# A nanobody against a Mucoraceae S9 peptidase

The target is a protein from the fungal family Mucoraceae that contains a peptidase S9 (prolyl oligopeptidase) catalytic domain. The binder is a nanobody (VHH) of 126 residues.

Target sequence: MIPRNILKTANSKLTFAYRAPPTATAAVTVCFIPGFRSDFTASNKADYIFEFAVEHQLGFLSWNHSRHGSVVDWYRDGLELIEKHPVDYIVGASMGLWIALLISRAVPVKGIVGIGGGVDFTERWLREQVPSECLSDRENVWRKPSAYDGSGYYDIRIDFLLNSRPALLLTKPQAVFKCPQVQLIHGANDYDAPIDTARQLYKYLLKHRVGKVSLIEVVDGDHRLSRSQDLALVGQTLQNIIAF

Starting nanobody sequence: DVQLVESGGGLVQAGGSLRVSCAASGRNSLIASMGWFRQAPGKEREFVAAITYFGGRTYYADSVKGRFTISRDSAKNTVYLQMNSLKPEDTAVYYCAAADSSDTEIITNPSYMDYWGQGTQVTVSS

A model of the two together, with the target as the first chain:
Amino acid sequence: MIPRNILKTANSKLTFAYRAPPTATAAVTVCFIPGFRSDFTASNKADYIFEFAVEHQLGFLSWNHSRHGSVVDWYRDGLELIEKHPVDYIVGASMGLWIALLISRAVPVKGIVGIGGGVDFTERWLREQVPSECLSDRENVWRKPSAYDGSGYYDIRIDFLLNSRPALLLTKPQAVFKCPQVQLIHGANDYDAPIDTARQLYKYLLKHRVGKVSLIEVVDGDHRLSRSQDLALVGQTLQNIIAF
Amino acid sequence: DVQLVESGGGLVQAGGSLRVSCAASGRNSLIASMGWFRQAPGKEREFVAAITYFGGRTYYADSVKGRFTISRDSAKNTVYLQMNSLKPEDTAVYYCAAADSSDTEIITNPSYMDYWGQGTQVTVSS
């Protein structure tokens, strides 16, 4: 079971877990960043990465995003936590990949692995899915259908979408990611973040000269990539990056 | 939205010292570095100094190295430029700038800055 702590950042309290690297010599820490409205304490992916860290004598860091923030706030919270607990490799699930890439513009990391990664989706929702009547007041709430929530819906404030605009990644013309390698693992049957969005991100990262960029398309994979064979692929990918 | 506000410019005699400051405001910000550029009459805007938020690394143009010192107060979200041994050729409008990157190729290039202040005049008399 992943141990849990609470860190108070400038604007929020975060539930986080930290495991110091077991040895001081050549210490390596792996970070797991969960997706939108995810809980790392109840995540098969987070559990797998924690167990991977224990097995390979690595440190581990993960946290839940604050409930009331925007993507900008979640990026800032992550930076404060990494300042206290430096990380070498980041595994980002869905929105967690977006946060990882933003972090790498400010902080050098040795590698990033994306699992069903999703960037810029807040703007896509705002422009393509939010009913126009919701847009009249930034405090309005959009009830978005969701297969992942027991109620069948996520309640999403319009100000969350608007306040996330500064974090939009793909429209920034001059970006440098201080990360020598990014490995994207994406399901061909991902209907929440369609495979074309992964291919677009792959091309964007190549254009911005990330040293090594790969995209592994899992033919029968879904958005979650939580089958045992999916997690084994994630573990092998992470082991290959760290072995360098 | 991010705003950068400079203060502390003025007139000083050659050999003197001056300190300028820049306060950043705005809560939806990905700023990872802040710095100073300057523009003398008839010249292009040129890099002076920068500091990164993570790690506090500093960078200087050759023309000011050893005379100018950049520093940051993270609690006040403010950057300072201490200018010593000032020369008449240091006369310029000094602009605070910020970028959403800590990369050297971005933070030293005026074309890649994400935010700009309004500028403060520094005049060094002989």
């Amino acid at each position: 079971m992943i141990p849990r702590n609470i860190l108070k950042t400038a604007n929020s309290k975060l539930t986080f877990a930290y495991r110091a690297p077991p040895t001081a010599t050549a210490a390596v820490t792996v970070c797991f960043i969960p997706g939108f409205r995810s809980d790392f304490t109840a995540s098969n992916k987070a559990d797998y990465i924690f167990e991977f860290a224990v097995e390979h004598q690595l440190g581990f860091l993960s946290w839940n995003h604050s409930r009331h923030g925007s993507v900008v706030d979640w990026y800032r919270d992550g930076l404060e936590l990494i300042e206290k607990h430096p990380v070498d490799y980041i595994v980002g699930a869905s929105m967690g990949l977006w946060i990882a890439l933003l972090i790498s513009r400010a902080v050098p990391v040795k590698g990033i692995v994306g699992i069903g990664g999703g960037v810029d989706f807040t703007e896509r929702w705002l422009r393509e899915q939010v009913p126009s009547e919701c847009l009249s007041d930034r405090e309005n709430v959009w009830r978005k259908p969701s297969a992942y929530d027991g109620s069948g819906y996520y309640d999403i404030r319009i100000d969350f979408l608007l306040n996330s605009r500064p974090a939009l990644l793909l429209t920034k013309p001059q970006a440098v990611f201080k990360c020598p390698q990014v490995q994207l693992i994406h399901g061909a049957n991902d209907y929440d973040a369609p495979i074309d969005t992964a291919r677009q991100l792959y091309k964007y990262l190549l254009k911005h000269r990330v040293g090594k960029v790969s995209l592994i398309e899992v033919v029968d994979g879904d958005h979650r990539l939580s089958r045992s064979q999916d997690l084994a692929l994630v573990g092998q990918t992470l082991q290959n990056i760290i072995a360098f | 939205d991010v705003q950068l506000v400079e203060s502390g410019g003025g007139l000083v005699q050659a050999g003197g010292s001056l300190r300028v400051s820049c306060a950043a405001s705005g809560r939806n910000s990905l700023i990872a570095s802040m710095g100073w550029f300057r523009q003398a009459p008839g010249k292009e805007r040129e890099f002076v100094a920068a500091i990164t938020y993570f790690g506090g690394r500093t960078y200087y143009a050759d023309s000011v190295k050893g005379r100018f010192t950049i520093s940051r107060d993270s609690a006040k979200n403010t950057v300072y430029l201490q200018m010593n041994s000032l020369k008449p050729e240091d006369t310029a409008v000094y602009y605070c700038a910020a970028a959403d990157s800590s990369d050297t190729e971005i933070i030293t290039n005026p074309s890649y800055m994400d935010y700009w202040g309004q500028g403060t005049q520094v005049t060094v008399s002989s």

Residues are numbered sequentially along each chain, so nanobody positions do not follow an antibody numbering scheme. Every structure described here, and every gain, loss or lack of change in binding, comes from computation rather than measurement.

The site on the target combines helices and loops. Helical residues include V72, Y75, R76, I82, E83, L102, S104, R105, A106, N163, P166 and A167, while loops contribute S70, P86, V107, P108, K172, Q174 and V176 through C179.

The starting nanobody engages this surface with all three complementarity-determining regions (CDRs). Its CDR1 lies against the helical residues, its CDR2 meets target E83 and V107, and its CDR3 extends from target R105 and A106 to the loop between K172 and K178. Each mutant is made from the running best, initially this starting design, and is compared with it.

## R27N

The R27N mutant's predicted affinity for the target decreases sharply. Binder R27, in CDR1, has no steady contact with the target, yet with asparagine in its place the complex can no longer be modelled with confidence. The replacement shortens the side chain and removes a positive charge, but the contacts do not explain so large an effect. The starting design remains the running best.

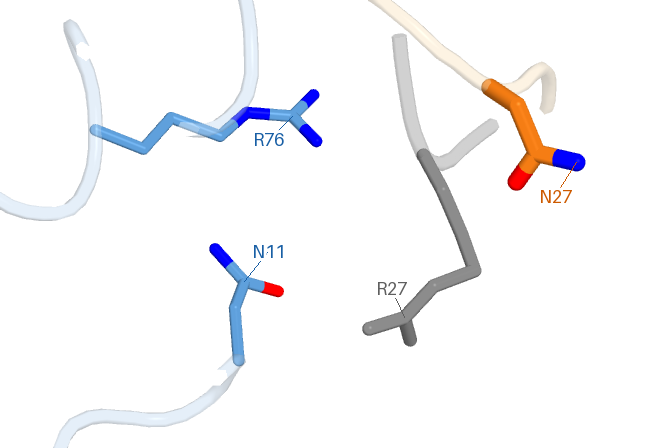
R27N near target N11 and R76, with the old side chain in gray, the new one in orange and the target's residues in blue. Each close-up shows one of several predicted models, with close polar atoms joined by dashes; the discussion ignores those that don't recur across predictions.

## N28D

For N28D, the predicted direction of binding is downward. Binder N28, also in CDR1, rests against target N163 and P166, whereas aspartate keeps only the contact with P166. Elsewhere, binder E105 gains a salt bridge to target R209, which evidently does not compensate.

Asparagine and aspartate are nearly the same shape, so the likely issue is charge. A carboxylate is costlier to strip of water than an amide, and this one finds no positive partner. N28 is kept.

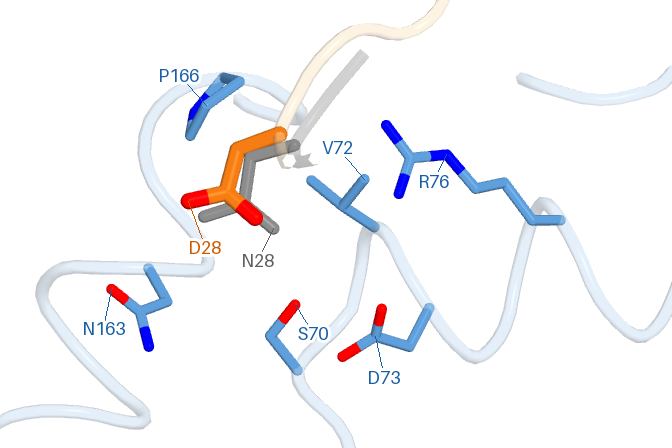
N28D among target S70, V72, D73, R76, N163 and P166.

## I106T

Should I106T be made, recognition of the target is expected to continue essentially unaltered. Binder I106, in CDR3, makes a hydrophobic contact with target V176, and the smaller, more polar threonine only grazes that valine. Since loosening the contact costs so little, it is probably a minor part of the interface. The replacement offers no advantage and is not carried forward.

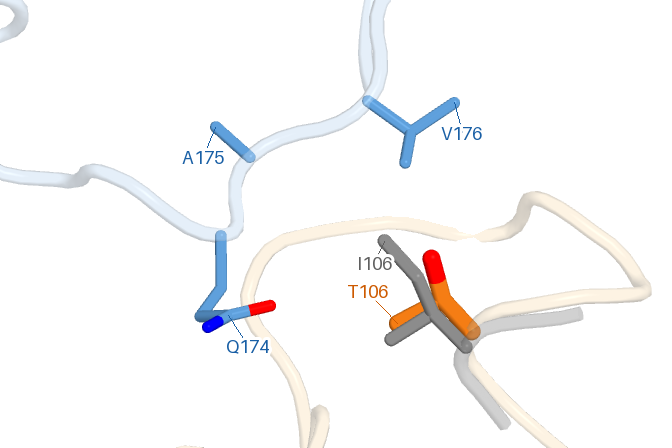
I106T beside target Q174, A175 and V176.

## F54N

Following F54N, the nanobody is predicted to bind much more weakly. The ring of binder F54, in CDR2, lies against target E83 and V107, and no reliable bound arrangement emerges for the asparagine mutant. A phenyl ring can cover both a valine and the methylene groups of a glutamate, which a short polar amide cannot do. Loss of that nonpolar surface is the probable cause, and F54 stays.

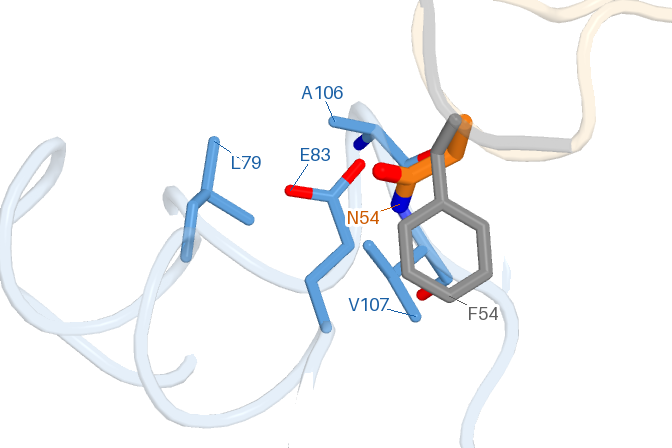
F54N laid onto the earlier design's pose, with target L79, E83, A106 and V107.

## L30V

L30V likely disfavors complex formation, and the computed effect is large. In CDR1, binder L30 nestles among target V72, Y75, L102, P166 and A167, a largely nonpolar cluster. With valine, the nanobody's placement on the target becomes uncertain.

Valine is also hydrophobic, but it is one carbon shorter and branches next to the backbone. The inference is that this pocket depends on reach and shape as well as hydrophobicity. The running best retains L30.

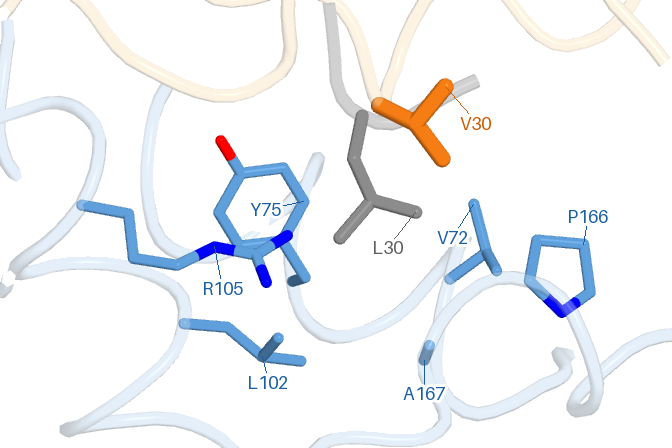
L30V laid onto the earlier design's pose, with target V72, Y75, L102, R105, P166 and A167.

## A32W

With A32W installed, the nanobody is predicted to be a far inferior binder. The methyl group of binder A32, in CDR1, sits against target A106, and the tryptophan mutant yields no dependable model of the complex. Contact between two alanines implies that the backbones approach closely, probably leaving too little room for an indole ring. The replacement is dropped.

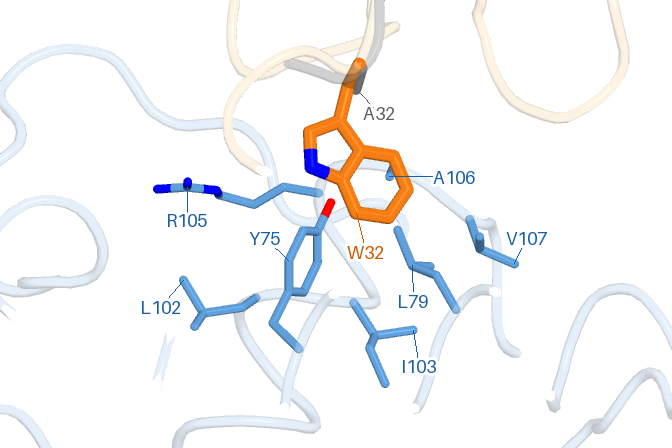
A32W laid onto the earlier design's pose, with target Y75, L79, L102, I103, R105, A106 and V107.

## A32F

The A32F mutant's computed affinity for the target falls steeply. Once again the alanine that touches target A106 gives way to a ring, and once again the binding geometry is left unresolved. Phenylalanine is smaller than tryptophan and has no polar ring atom, so crowding is the simplest explanation for both results. A hydrophobic side chain can only help where it fits. The starting design is still the running best.

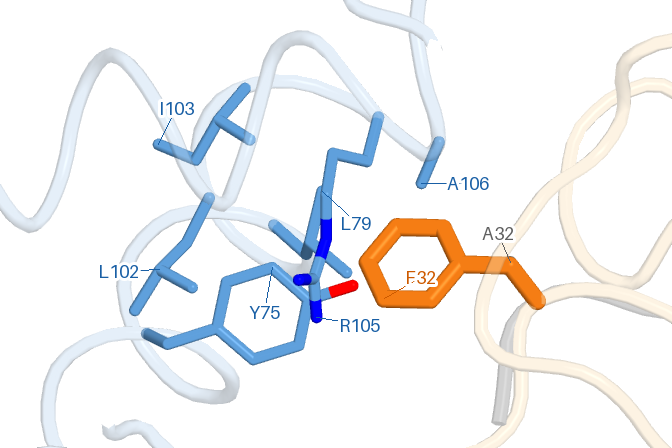
A32F laid onto the earlier design's pose, with target Y75, L79, L102, I103, R105 and A106.

## D103Y

For D103Y, predicted binding moves upward. Binder D103, in CDR3, merely rests against target V176. Tyrosine instead lies along target R105, F177 and K178, and hydrogen-bonds to the backbone of target S104 and K178. Nearby, binder S101 comes into contact with target R105, while binder D114 loses its salt bridge to target K172.

Removing an acid beside arginine and lysine might seem costly, but the aspartate has no salt bridge to either. Their long side chains also offer nonpolar surface to a ring, and tyrosine can add hydrogen bonding to that packing. This combination plausibly outweighs the lost salt bridge at D114. The D103Y mutant becomes the running best.

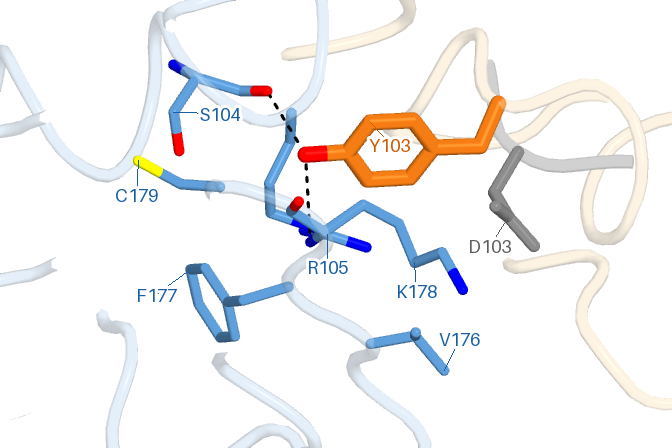
D103Y among target S104, R105, V176, F177, K178 and C179.

## G55R

Should G55R be made, recognition of the target is predicted to improve. Binder G55, in CDR2, hardly reaches target E83. With arginine there, the backbone at position 55 hydrogen-bonds to E83, and the residue also contacts target P86. In CDR3, the backbone of binder D100 gains a hydrogen bond to target R105.

Although arginine and glutamate carry opposite charges, no salt bridge appears between them. The benefit more likely comes from added contact surface and a better seated loop, perhaps helped by the loss of glycine's flexibility. The running best is now G55R/D103Y.

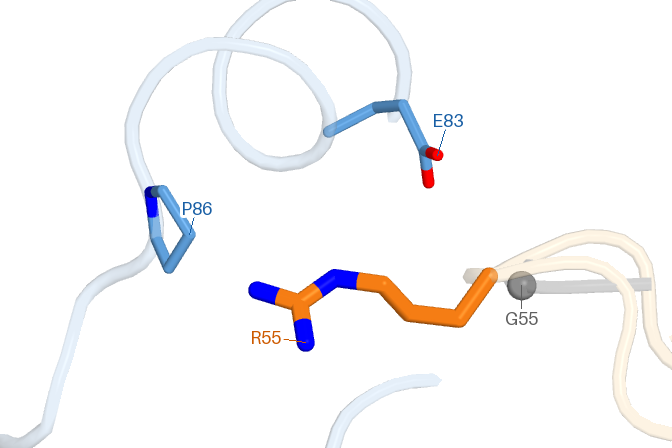
G55R beside target E83 and P86.

## I31P

Following I31P, the nanobody is expected to bind far more weakly. Binder I31, in CDR1, uses its backbone to hydrogen-bond with target R76, and the proline mutant cannot be placed on the target with any certainty. Proline has no amide hydrogen to donate, and its ring restricts the backbone angles. It may therefore disrupt that bond or distort the stretch carrying binder L30 and A32. I31 is retained.

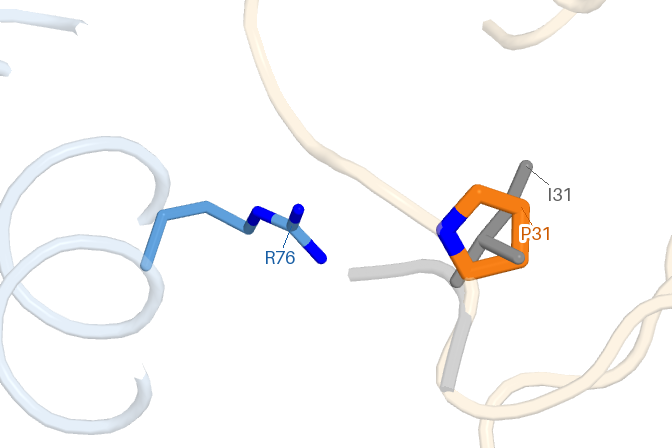
I31P laid onto the earlier design's pose, with target R76.

## R27H

R27H likely leaves complex formation about the same, according to the prediction. In the running best, binder R27 only brushes target V72, and histidine makes no persistent contact at all. Histidine is mostly uncharged at neutral pH, so a positive charge seems unnecessary here. The contacts do not reveal why histidine is tolerated when asparagine, tried in the starting design, is not. R27 stays in place.

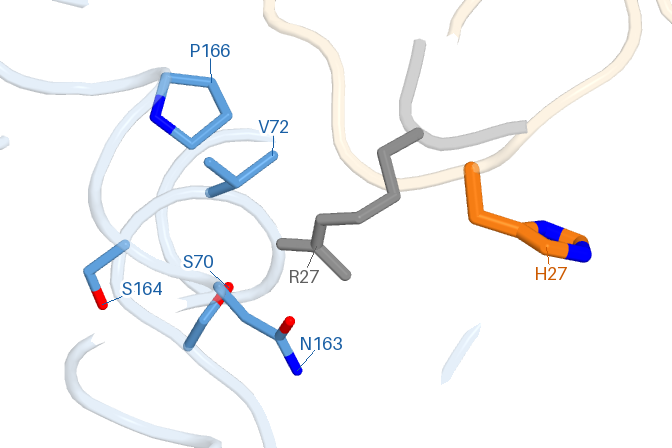
R27H near target S70, V72, N163, S164 and P166.

## F54Y

With F54Y installed, the nanobody is modelled as a superior binder. In the running best, binder F54 lies against target I82, E83, V107 and P108, and tyrosine preserves all of these contacts. The neighboring binder R55 gains a hydrogen bond to the backbone of target E83.

The added hydroxyl has no hydrogen bond of its own to the target, so its benefit may be indirect, through a small adjustment of CDR2. Together with F54N, this result suggests that the position needs a ring and can accommodate a polar tip. The running best becomes F54Y/G55R/D103Y.

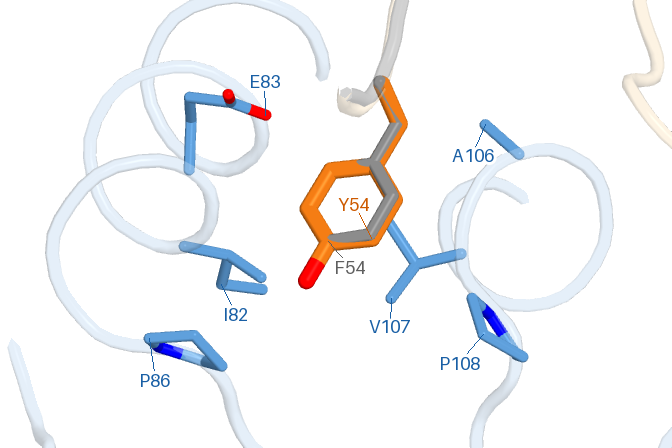
F54Y among target I82, E83, P86, A106, V107 and P108.

## Y103N

The Y103N mutant's predicted affinity for the target decreases. Binder Y103 now touches target S104, R105, V176, F177 and K178, and hydrogen-bonds to the backbone of S104 and K178. Asparagine keeps only a packing contact with K178. In CDR1, binder N28 gains contact with target P166, but binder L30 loses a backbone hydrogen bond to target Y75.

Asparagine can form hydrogen bonds, but it is apparently too short to reach the same partners. Because it is neutral, the result also suggests that D103Y does more than remove a charge. Y103 is kept.

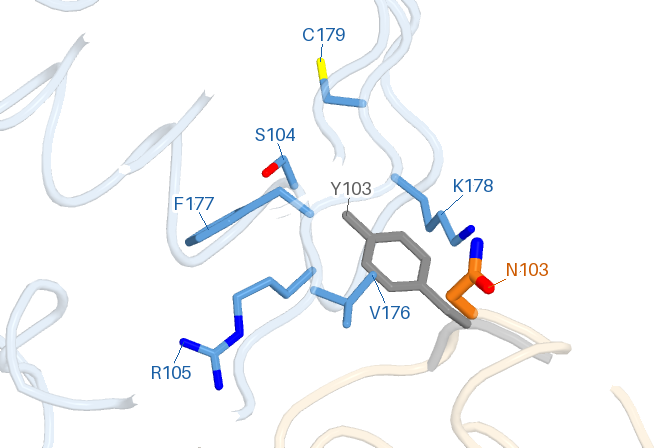
Y103N among target S104, R105, V176, F177, K178 and C179.

## Y53S

For Y53S, the computed trend in binding is downward. Binder Y53, in CDR2, makes only glancing contact with target E83, as does serine. The differences lie elsewhere: binder L30 loses contact with target V72 and binder S101 with target R105, while binder D114 recovers its salt bridge to target K172.

The direct contacts do not account for the decline. The tyrosine may support the neighboring loops from within the nanobody, and it remains in the running best.

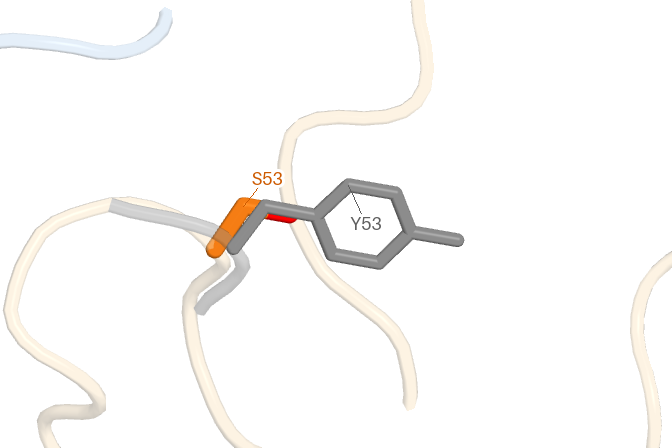
Y53S, with no target residue close enough to be drawn.

## Y103D

Should Y103D be made, recognition of the target is predicted to deteriorate. This replacement restores the starting residue in the presence of binder Y54 and R55. Like asparagine, aspartate touches only target K178, giving up the tyrosine's hydrogen bonds and its broader packing. Binder R55 also loses the hydrogen bond from its backbone to target E83, and a new salt bridge between binder E105 and target R209 does not make up the difference.

Both short polar residues thus fall behind tyrosine, which points to its size and reach as the useful properties. Y103 stays.

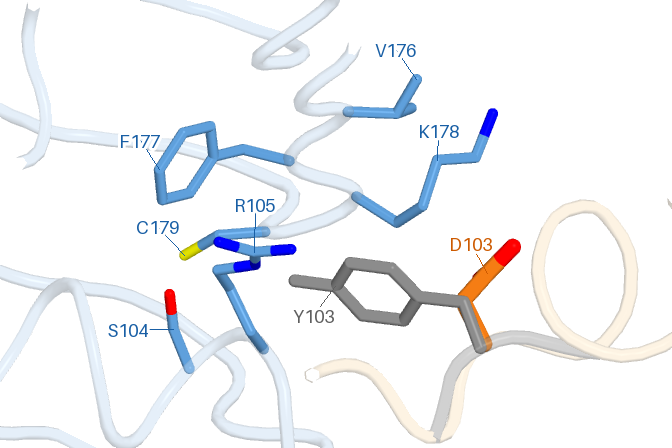
Y103D among target S104, R105, V176, F177, K178 and C179.

## The resulting design

The best design overall is F54Y/G55R/D103Y. It is predicted to bind far better than the starting nanobody, and its interface is modelled with confidence.

Final nanobody sequence: DVQLVESGGGLVQAGGSLRVSCAASGRNSLIASMGWFRQAPGKEREFVAAITYYRGRTYYADSVKGRFTISRDSAKNTVYLQMNSLKPEDTAVYYCAAADSSYTEIITNPSYMDYWGQGTQVTVSS

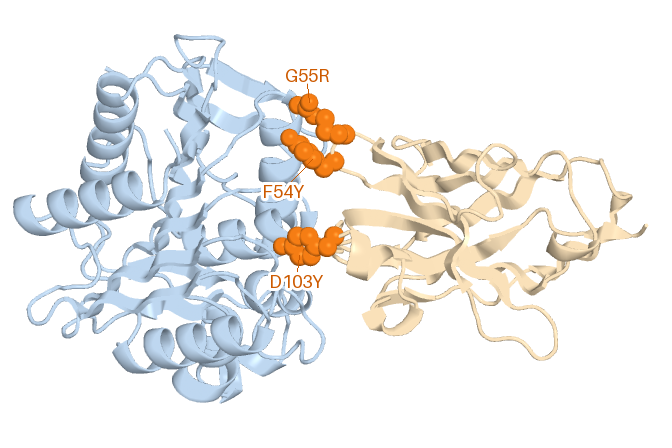
The whole final complex, with the target in pale blue, the binder in pale orange and the side chains that differ from the start as orange spheres.

## What this target wants from a binder

In CDR1, the predictions favor a close fit: leucine at position 30 for the pocket around target V72, Y75, P166 and A167, and a small alanine at position 32 opposite target A106. They also favor neutral asparagine over aspartate at 28, and a backbone free to hydrogen-bond with target Y75 and R76.

In CDR2, they favor an aromatic ring at position 54, preferably tyrosine, against target I82, E83, V107 and P108. Arginine is preferred to glycine at 55, beside target E83, and tyrosine to serine at 53, despite its slight direct contact.

In CDR3, they favor tyrosine at position 103, bridging target S104 and R105 to the loop from V176 to K178. Binder residues 100 to 102 accompany it with hydrogen bonds to target R105 and A106, and binder D100 and E105 form salt bridges with target K172 and K178 respectively, although these residues are not varied here. Position 106 tolerates threonine as well as isoleucine.

The predictions argue against valine at 30, proline at 31, bulky rings at 32, asparagine at 27 or 54, and short polar side chains at 103. Overall, they favor preserving the snug fit of CDR1 while extending packing and backbone-directed hydrogen bonding from CDR2 and CDR3.